# Reading a helical interface, one substitution at a time

The binder covers a patch of the target built mostly from helices, with a small contribution from loops. The patch is mixed: greasy side chains lie among acids, bases and polar groups, so a binder has to offer oily contact in some places and matched charge or hydrogen bonds in others. The target is a DinB family protein from Sphingobacteriaceae, and the sequence shown may be one domain of it.

Target sequence: MAALPIDSFLEIFDELYIGSYGKSFTWVIDRDPGQGFIDVIKAISAEDASRPLNQSGSTIAAHTEHLRWSLNYALTFFEGKQERRDWNESWKVKAVTTEEWKNLQSTLLNEYIAVRTAVLEATNLDNPQFLTGVMALLPHAAYHLGAIKQMVLMLKE

Starting binder, 83 residues: SDERRRFLERLASIAEEIVRELDDPASRNSEHLDRLRRLLRIAIAIFEFAADDDDDDEDDDEKLAALAKLLPRASERLKALRQ

In silico complex, binder last:
């Protein structure tokens, strides 16, 4: 079984979180500055991040916590832990205070860096189920980035 | 706090990667340039969130200052490689 090309994975993983810094093209997001997940959420106030923008009541803060929680869960697999978490716990946040929003943003950055480092150091990427979970980190981030970018557009109308 | 300590440990990991890219004999190729750009952007993000924190811990400031000293070296390498 071929191993995961780490540099290629991280090129896209980094793009999704920190944008296109210094590159002439992007794989997924717009080339303009400020398009990575970290960029997008830092530009949003806690009030706007807490706004229920559809009938489901989902918020930008909810998506941000869901992504943070999912990265933290992924770390347990890199650590060889056999934790089973209740996926519903990832969606418990709806609204945040300014301080909670600041903390959530910085914690998301921390989880991203931790997972990034874990991928660089991983020695078990030839296990098919683990590899699939690692590869899923890319579309999962892109899915929620797309969701919150659409919500940001709804805030501007 | 434990979250702040873990944050600074991850900052140290990013600094180590920057040093490795700067010291790598093959660091002139486009792949190393791209990795250095991403590491620099991550470092900037760390500073942006750290600057929003009014809690001034001298040990934390020392680690942030160490990373800050790498940024000019990284920027100079990026400028040189574009030529």
């Amino acid at each position: 079984m071929a191993a995961l090309p780490i540099d290629s994975f991280l090129e896209i993983f980094d793009e999704l979180y920190i944008g296109s810094y210094g590159k002439s093209f992007t794989w997924v997001i717009d080339r303009d500055p400020g398009q990575g997940f970290i960029d997008v959420i830092k530009a949003i106030s806690a009030e706007d991040a807490s706004r229920p923008l559809n009938q489901s009541g989902s918020t930008i803060a909810a998506h941000t916590e869901h992504l943070r929680w999912s990265l933290n869960y992924a770390l347990t697999f890199f650590e060889g832990k056999q934790e089973r978490r209740d996926w519903n716990e990832s969606w418990k946040v709806k609204a945040v205070t300014t301080e909670e929003w600041k903390n959530l943003q910085s914690t998301l950055l921390n989880e991203y860096i931790a997972v990034r480092t874990a991928v660089l150091e991983a020695t078990n990427l030839d296990n098919p189920q683990f590899l699939t979970g690692v590869m899923a980190l890319l579309p999962h981030a892109a899915y929620h980035l797309g969701a919150i970018k659409q919500m940001v557009l709804m805030l501007k109308e | 706090s434990d979250e702040r300590r873990r944050f600074l440990e991850r900052l140290a990991s990013i600094a180590e990667e920057i040093v490795r890219e700067l010291d790598d004999p093959a660091s002139r190729n486009s792949e190393h340039l791209d990795r250095l750009r991403r590491l620099l952007r991550i470092a900037i993000a760390i500073f942006e969130f750290a600057a929003d924190d009014d809690d001034d811990d001298e040990d934390d400031d020392e680690k942030l200052a160490a990373l800050a000293k790498l940024l000019p070296r990284a920027s100079e390498r990026l400028k040189a490689l574009r030529q």

Two binder helices do the work. In helix 1, F7 and R10 lie against the target's N110, I14 touches its I113, and E17 forms a salt bridge with its R116. In helix 2, the binder's R35 and R38 pair with the target's D7 and D14, while D34 and D52 pair with its K23 and K42. Between these charges, binder I42 packs on the target's I18, Y112, I113 and R116, and binder F49 packs on its I38, K42, Q105, S106 and L109.

Structures and outcomes alike are computed: every shift in binding described here is a prediction, not a measurement. Each variant is compared with the running best, which at first is the starting binder.

## 1. E3K with R38H

This variant changes E3 in binder helix 1 to lysine and R38 in binder helix 2 to histidine. It ranks lower than the running best, which stays as it was.

Binder E3 only grazes the target's T107 and N110, whereas K3 hydrogen-bonds to the target's N103 and S106. At the other site, R38 has a salt bridge with the target's D14. H38 still packs on D14, and on I18 and K23, but the salt bridge is gone. That loss may outweigh the gains at position 3, though the two substitutions are not separated.

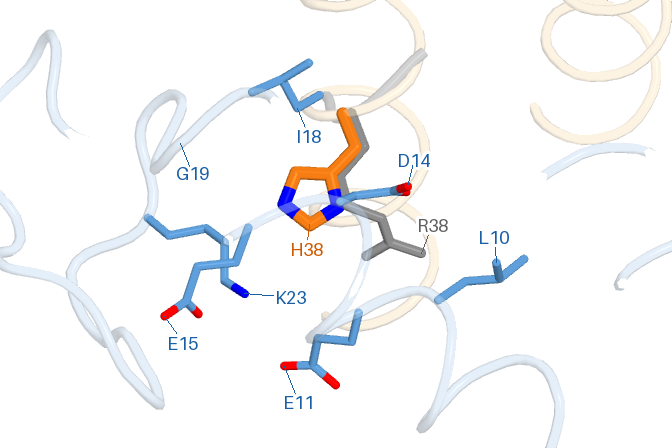
Close-up of R38H, with the old binder side chain in gray, the new one in orange and target residues including E11, D14, I18 and K23 in blue. Only one of the repeated predictions is pictured each time, with dashes for its possible hydrogen bonds; only those that persist from model to model count as bonds in the text.

## 2. R37F, L40F and I42V

Three helix 2 positions change together: R37 and L40 become phenylalanine, and I42 becomes valine. Predicted affinity is lower, and the running best is kept.

In the running best, binder R37 and L40 both pack on the target's Y21, while I42 reaches I18, Y112, I113 and R116. The model does not place this variant reliably, so its new contacts cannot be read. Valine is smaller than isoleucine and may fill the space at position 42 less well, but the two added rings could matter just as much.

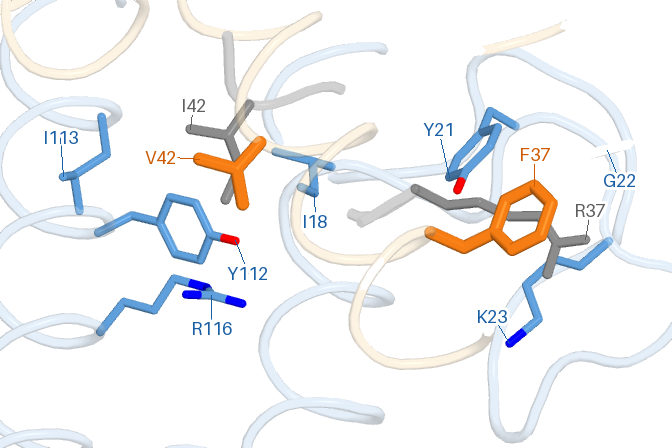
Close-up of R37F and I42V near the target's I18, Y21, Y112, I113 and R116.

## 3. S13L, R38K and R41H

Here S13 in helix 1 becomes leucine, while R38 and R41 in helix 2 become lysine and histidine. The variant ranks far lower and is not carried forward.

Binder S13 has only slight contact with the target's T117. R38 holds D14, and R41 packs on the target's I18 and Y21 and pairs with its D39. Lysine keeps the positive charge at 38, so charge alone does not account for the drop. With no dependable placement for the variant, the contacts leave the cause open.

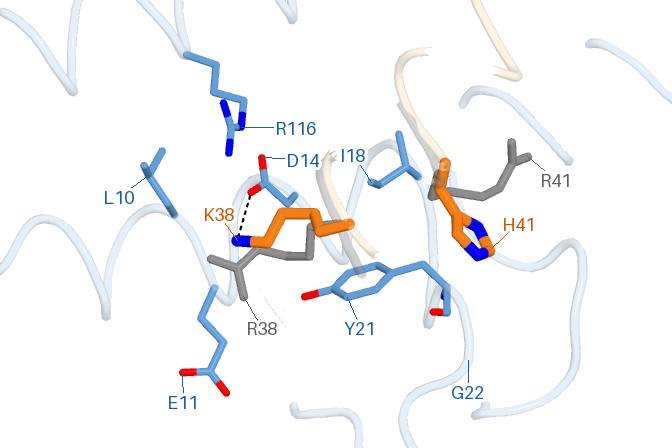
Close-up of R38K and R41H near the target's D14, I18, Y21 and R116.

## 4. R38K with L40I

Both substitutions are in binder helix 2, and both are conservative: arginine to lysine, and leucine to isoleucine. Even so, predicted affinity is lower, and the running best does not change.

The side chains replaced are R38, which pairs with the target's D14, and L40, which packs on its Y21. The predicted complex is too uncertain to show what K38 and I40 do instead. Charge and greasiness are both preserved, so the result hints that shape matters here, without saying at which position.

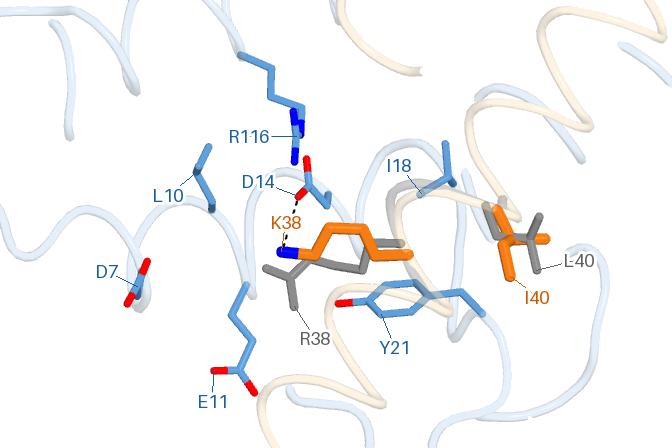
Close-up of R38K and L40I near the target's D7, D14, I18, Y21 and R116.

## 5. I42F

One residue changes, in the middle of helix 2: I42 becomes phenylalanine. The variant ranks far lower, and the running best stands.

Because the substitution is alone, the drop belongs to it. Binder I42 touches four target residues, I18, Y112, I113 and R116. Phenylalanine is also greasy but larger, and the likeliest reading is that its ring does not fit where isoleucine does. The model offers no trustworthy arrangement for F42 that would test this.

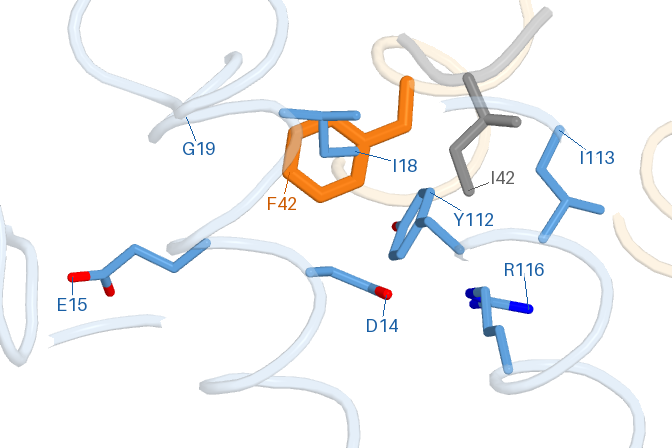
Close-up of I42F, laid onto the earlier design's pose, near the target's I18, Y112, I113 and R116.

## 6. R35A, I42V and F49M

Three helix 2 residues are cut back: R35 to alanine, I42 to valine and F49 to methionine. Predicted affinity is far lower, so nothing is carried forward.

Each has a real role in the running best. Binder R35 forms a salt bridge with the target's D7, I42 packs among I18, Y112, I113 and R116, and F49 covers I38, K42, Q105, S106 and L109. Alanine cannot form the salt bridge, which may contribute. The variant's own contacts are unresolved, and the blame cannot be divided.

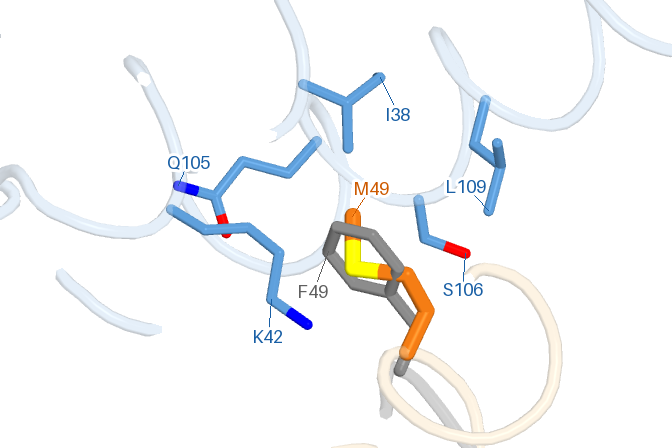
Close-up of F49M near the target's I38, K42, Q105, S106 and L109.

## 7. R10F, L39Y and R41Q

R10 in helix 1 becomes phenylalanine, and in helix 2 L39 becomes tyrosine and R41 becomes glutamine. This variant ranks far lower than the running best, which remains in place.

Binder R10 uses its side chain to hydrogen-bond to the backbone of the target's N110, and also packs on N110, I113 and A114. Phenylalanine has no group to make that hydrogen bond, a plausible part of the loss. Glutamine likewise gives up R41's charge pairing with the target's D39. L39 has little contact to lose, and no reliable pose shows how the three combine.

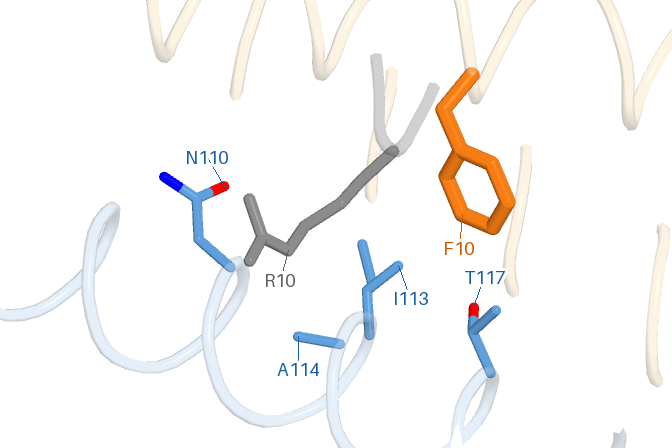
Close-up of R10F near the target's N110, I113, A114 and T117.

## 8. R10N with F49T

R10 in helix 1 becomes asparagine and F49 in helix 2 becomes threonine. Predicted affinity is far lower, and the running best is retained.

Asparagine is shorter than arginine and uncharged, though it can still hydrogen-bond. Threonine is much smaller than phenylalanine and has no ring to cover the target's I38, K42, Q105, S106 and L109. Losing that broad cover is a reasonable suspect, but the pair is not split here, and the model cannot settle on a pose.

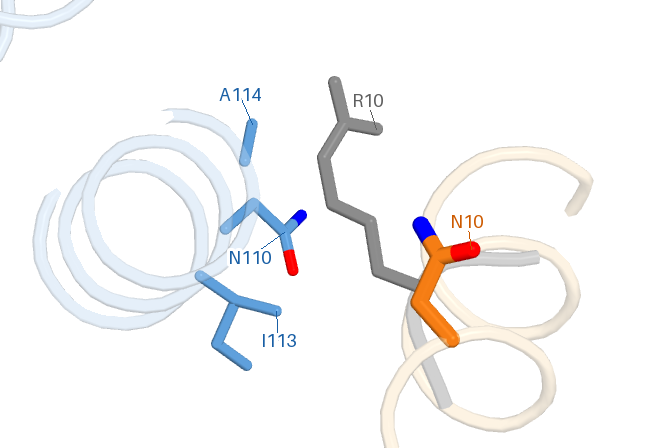
Close-up of R10N, laid onto the earlier design's pose, near the target's N110, I113 and A114.

## 9. E17M, R38A and L40S

E17 in helix 1 becomes methionine; R38 and L40 in helix 2 become alanine and serine. The variant ranks lower, leaving the running best unchanged.

This time the contacts are visible. Binder E17 loses its salt bridge with the target's R116, and M17 only brushes T117 and L120. A38 packs on Y21 but no longer pairs with D14, and S40 has no lasting contact in place of L40's packing on Y21. Two lost charge pairs fit the lower rank, although no single substitution can be held responsible.

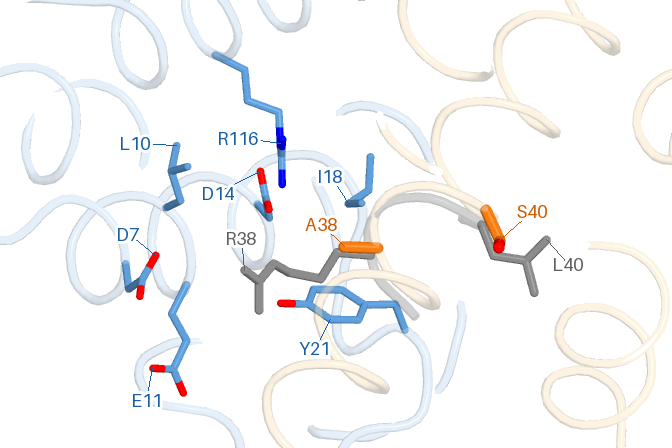
Close-up of R38A and L40S near the target's D7, D14, I18, Y21 and R116.

## 10. L39R

A single leucine in helix 2 becomes arginine. The variant ranks level with the running best, and it is not carried forward.

Both L39 and R39 make only slight contact with the target's R116, which suits a position with little influence. Elsewhere the predicted contacts shift: binder R41 and R82 hydrogen-bond to the backbones of the target's I18 and G22, while R10 loses its contacts with N110 and I14 its packing on I113. These gains and losses may roughly cancel.

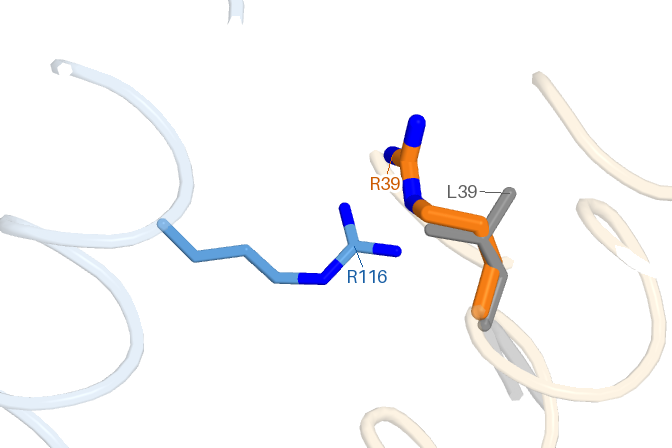
Close-up of L39R near the target's R116.

## 11. R38K, I42Q and I44P

Three helix 2 residues change: R38 to lysine, I42 to glutamine and I44 to proline. Predicted affinity is far lower, and the running best holds.

Binder I44 barely reaches the target's Y21, so its contact is a small loss. Proline, however, disfavors the middle of a helix, and helix 2 carries much of the interface. Glutamine also puts a polar group where I42 packs on I18, Y112, I113 and R116. Either could be costly; the uncertain pose does not say which dominates.

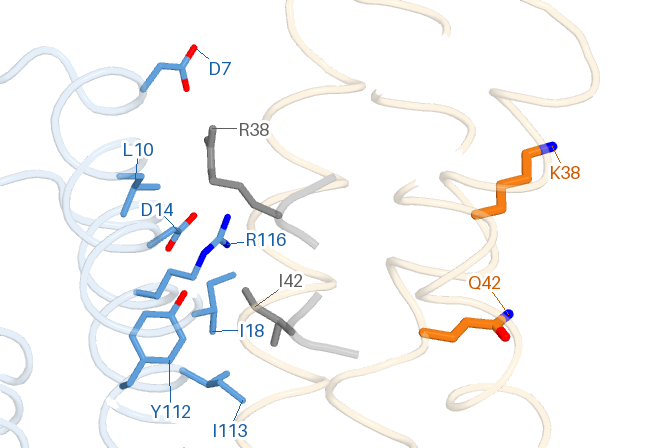
Close-up of R38K and I42Q, laid onto the earlier design's pose, near the target's D14, I18, Y112, I113 and R116.

## 12. F7G, R41A and D52A

F7 in helix 1 becomes glycine, while R41 and D52 in helix 2 become alanine. The variant ranks higher and becomes the running best, with all three substitutions carried forward.

G7 gives up F7's packing on the target's N110. A41 keeps contact with I18 but loses Y21 and the salt bridge with D39. A52 loses the salt bridge with K42, yet its backbone still hydrogen-bonds to K102, a contact that does not depend on the side chain. Binder E48 now pairs with K42, and R38 adds packing on Y21. More contacts vanish than appear, so they do not explain the rise, and the credit stays shared.

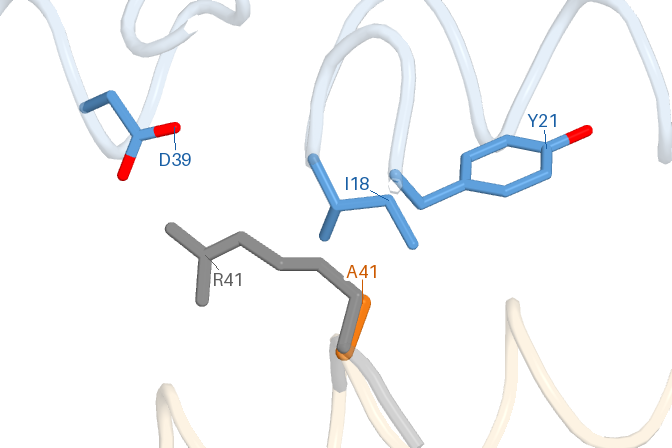
Close-up of R41A near the target's I18, Y21 and D39.

## 13. I46L

One helix 2 isoleucine becomes leucine. Predicted affinity is higher, and L46 joins the running best.

Binder I46 packs on the target's I113; L46 packs on both I113 and L109. The two side chains have the same size and greasiness but branch differently. The extra greasy contact with L109 is a likely source of the gain, and because nothing else changes, the improvement belongs to this substitution.

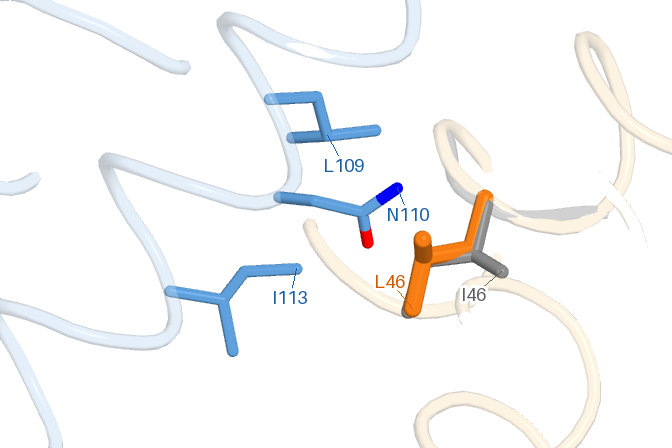
Close-up of I46L near the target's L109, N110 and I113.

## 14. F49W

F49 in helix 2 becomes tryptophan, with no other change. The variant ranks far lower, and the running best stays as it is.

W49 gains a hydrogen bond to the target's S106 and still packs there, but it loses F49's packing on I38, K42, Q105 and L109. Binder E3 also loses its hydrogen bond to N110. Tryptophan is bulkier than phenylalanine, and probably too large to settle among the same neighbors. One new hydrogen bond does not make up for the lost cover.

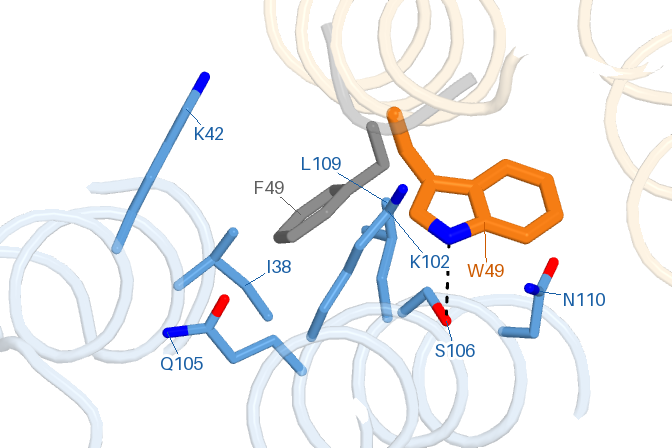
Close-up of F49W near the target's I38, K42, Q105, S106 and L109.

## 15. R6S with F49Q

R6 in helix 1 becomes serine and F49 in helix 2 becomes glutamine. Predicted affinity is lower, so neither is kept.

Q49 hydrogen-bonds to and packs on the target's S106, but the rest of F49's contacts disappear. S6 has no stable contact, where R6 had slight ones with T107, N110 and E111. Binder E3 also loses its hydrogen bonds to T107 and N110. A polar side chain seems a poor substitute for the greasy ring at 49, though R6S may share the cost.

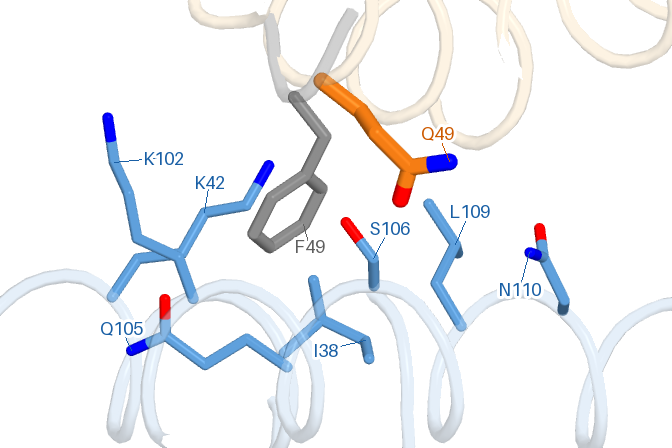
Close-up of F49Q near the target's I38, K42, Q105, S106 and L109.

## 16. E3R with R10H

Two helix 1 residues change: E3 to arginine and R10 to histidine. The variant ranks about even with the running best, which is kept.

Binder E3 hydrogen-bonds to the target's T107 and N110. R3 instead hydrogen-bonds to N103 and packs on it, while its backbone hydrogen-bonds to N110. H10 keeps R10's packing on N110 and I113 but loses the hydrogen bonds to N110. One set of polar contacts replaces another, which may be why the prediction hardly moves.

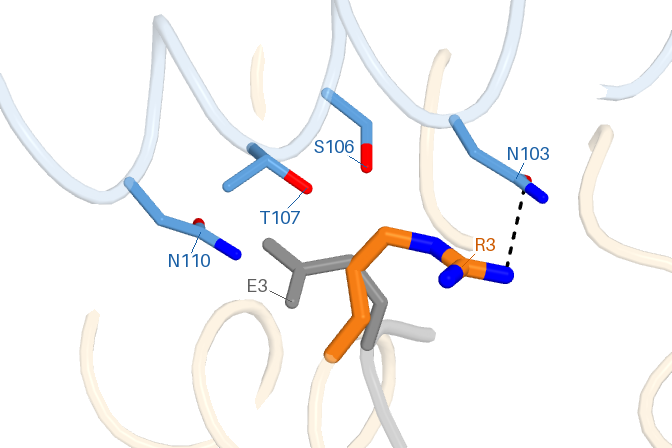
Close-up of E3R near the target's N103, S106, T107 and N110.

## 17. R10N with E21R

Both substitutions are in helix 1: R10 becomes asparagine and E21 becomes arginine. The variant ranks higher, and both changes enter the running best.

N10 keeps a hydrogen bond to the target's N110 and packing on I113, so a shorter, uncharged side chain can still serve this site. Position 21 has no steady target contact before or after. Binder R37 gains packing on Y21, and the backbone of E3 gains a hydrogen bond to N110, while A45 loses its packing on L109. The contacts do not show which substitution brings the gain.

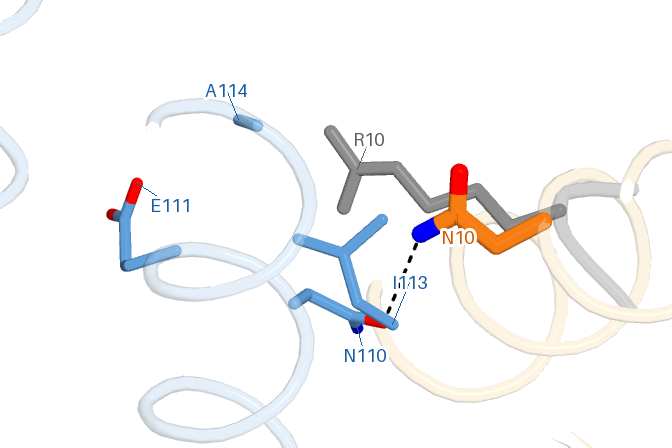
Close-up of R10N near the target's N110, E111, I113 and A114.

The overall best is this last variant, which carries F7G, R10N, E21R, R41A, I46L and D52A. It ranks far higher than the starting binder, and its interface is predicted with confidence.

Final binder: SDERRRGLENLASIAEEIVRRLDDPASRNSEHLDRLRRLLAIAIALFEFAAADDDDDEDDDEKLAALAKLLPRASERLKALRQ

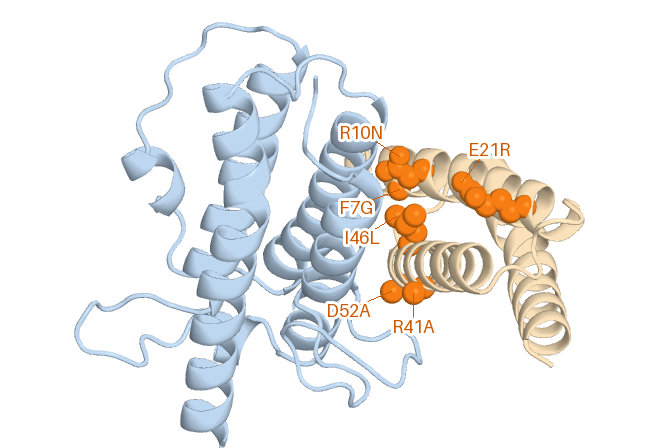
The whole final complex, with the target in pale blue, the binder in pale orange and the side chains that differ from the start as orange spheres.

## What this target wants from a binder

The predictions favor a greasy core from helix 2. Position 42 wants isoleucine: phenylalanine alone is far worse, and valine and glutamine appear only in losing combinations. Position 46 favors leucine, which reaches the target's L109 and I113. Position 49 wants phenylalanine: tryptophan alone is far worse, and methionine, threonine and glutamine all fall short in company with other changes.

Around that core, charge should match charge. Arginine at 35 and 38 faces the target's D7 and D14, and glutamate at 48 faces its K42. Every variant that alters R38 ranks lower, even with lysine, but always alongside other substitutions, so this preference is likely rather than proven. R35 has the same caveat.

Helix 1 is more tolerant. Position 10 favors a small polar side chain that can hydrogen-bond to the target's N110; asparagine is in the best design, despite its earlier failure beside F49T. Position 3 accepts glutamate or arginine when paired with R10H. Large side chains at 7 and 41 are not essential, since glycine and alanine there belong to a winning set.

What to avoid is oversized or polar replacements in the core, loss of the arginines facing the acids, and proline within helix 2. Counting contacts is not enough either: one improved variant loses more than it visibly gains.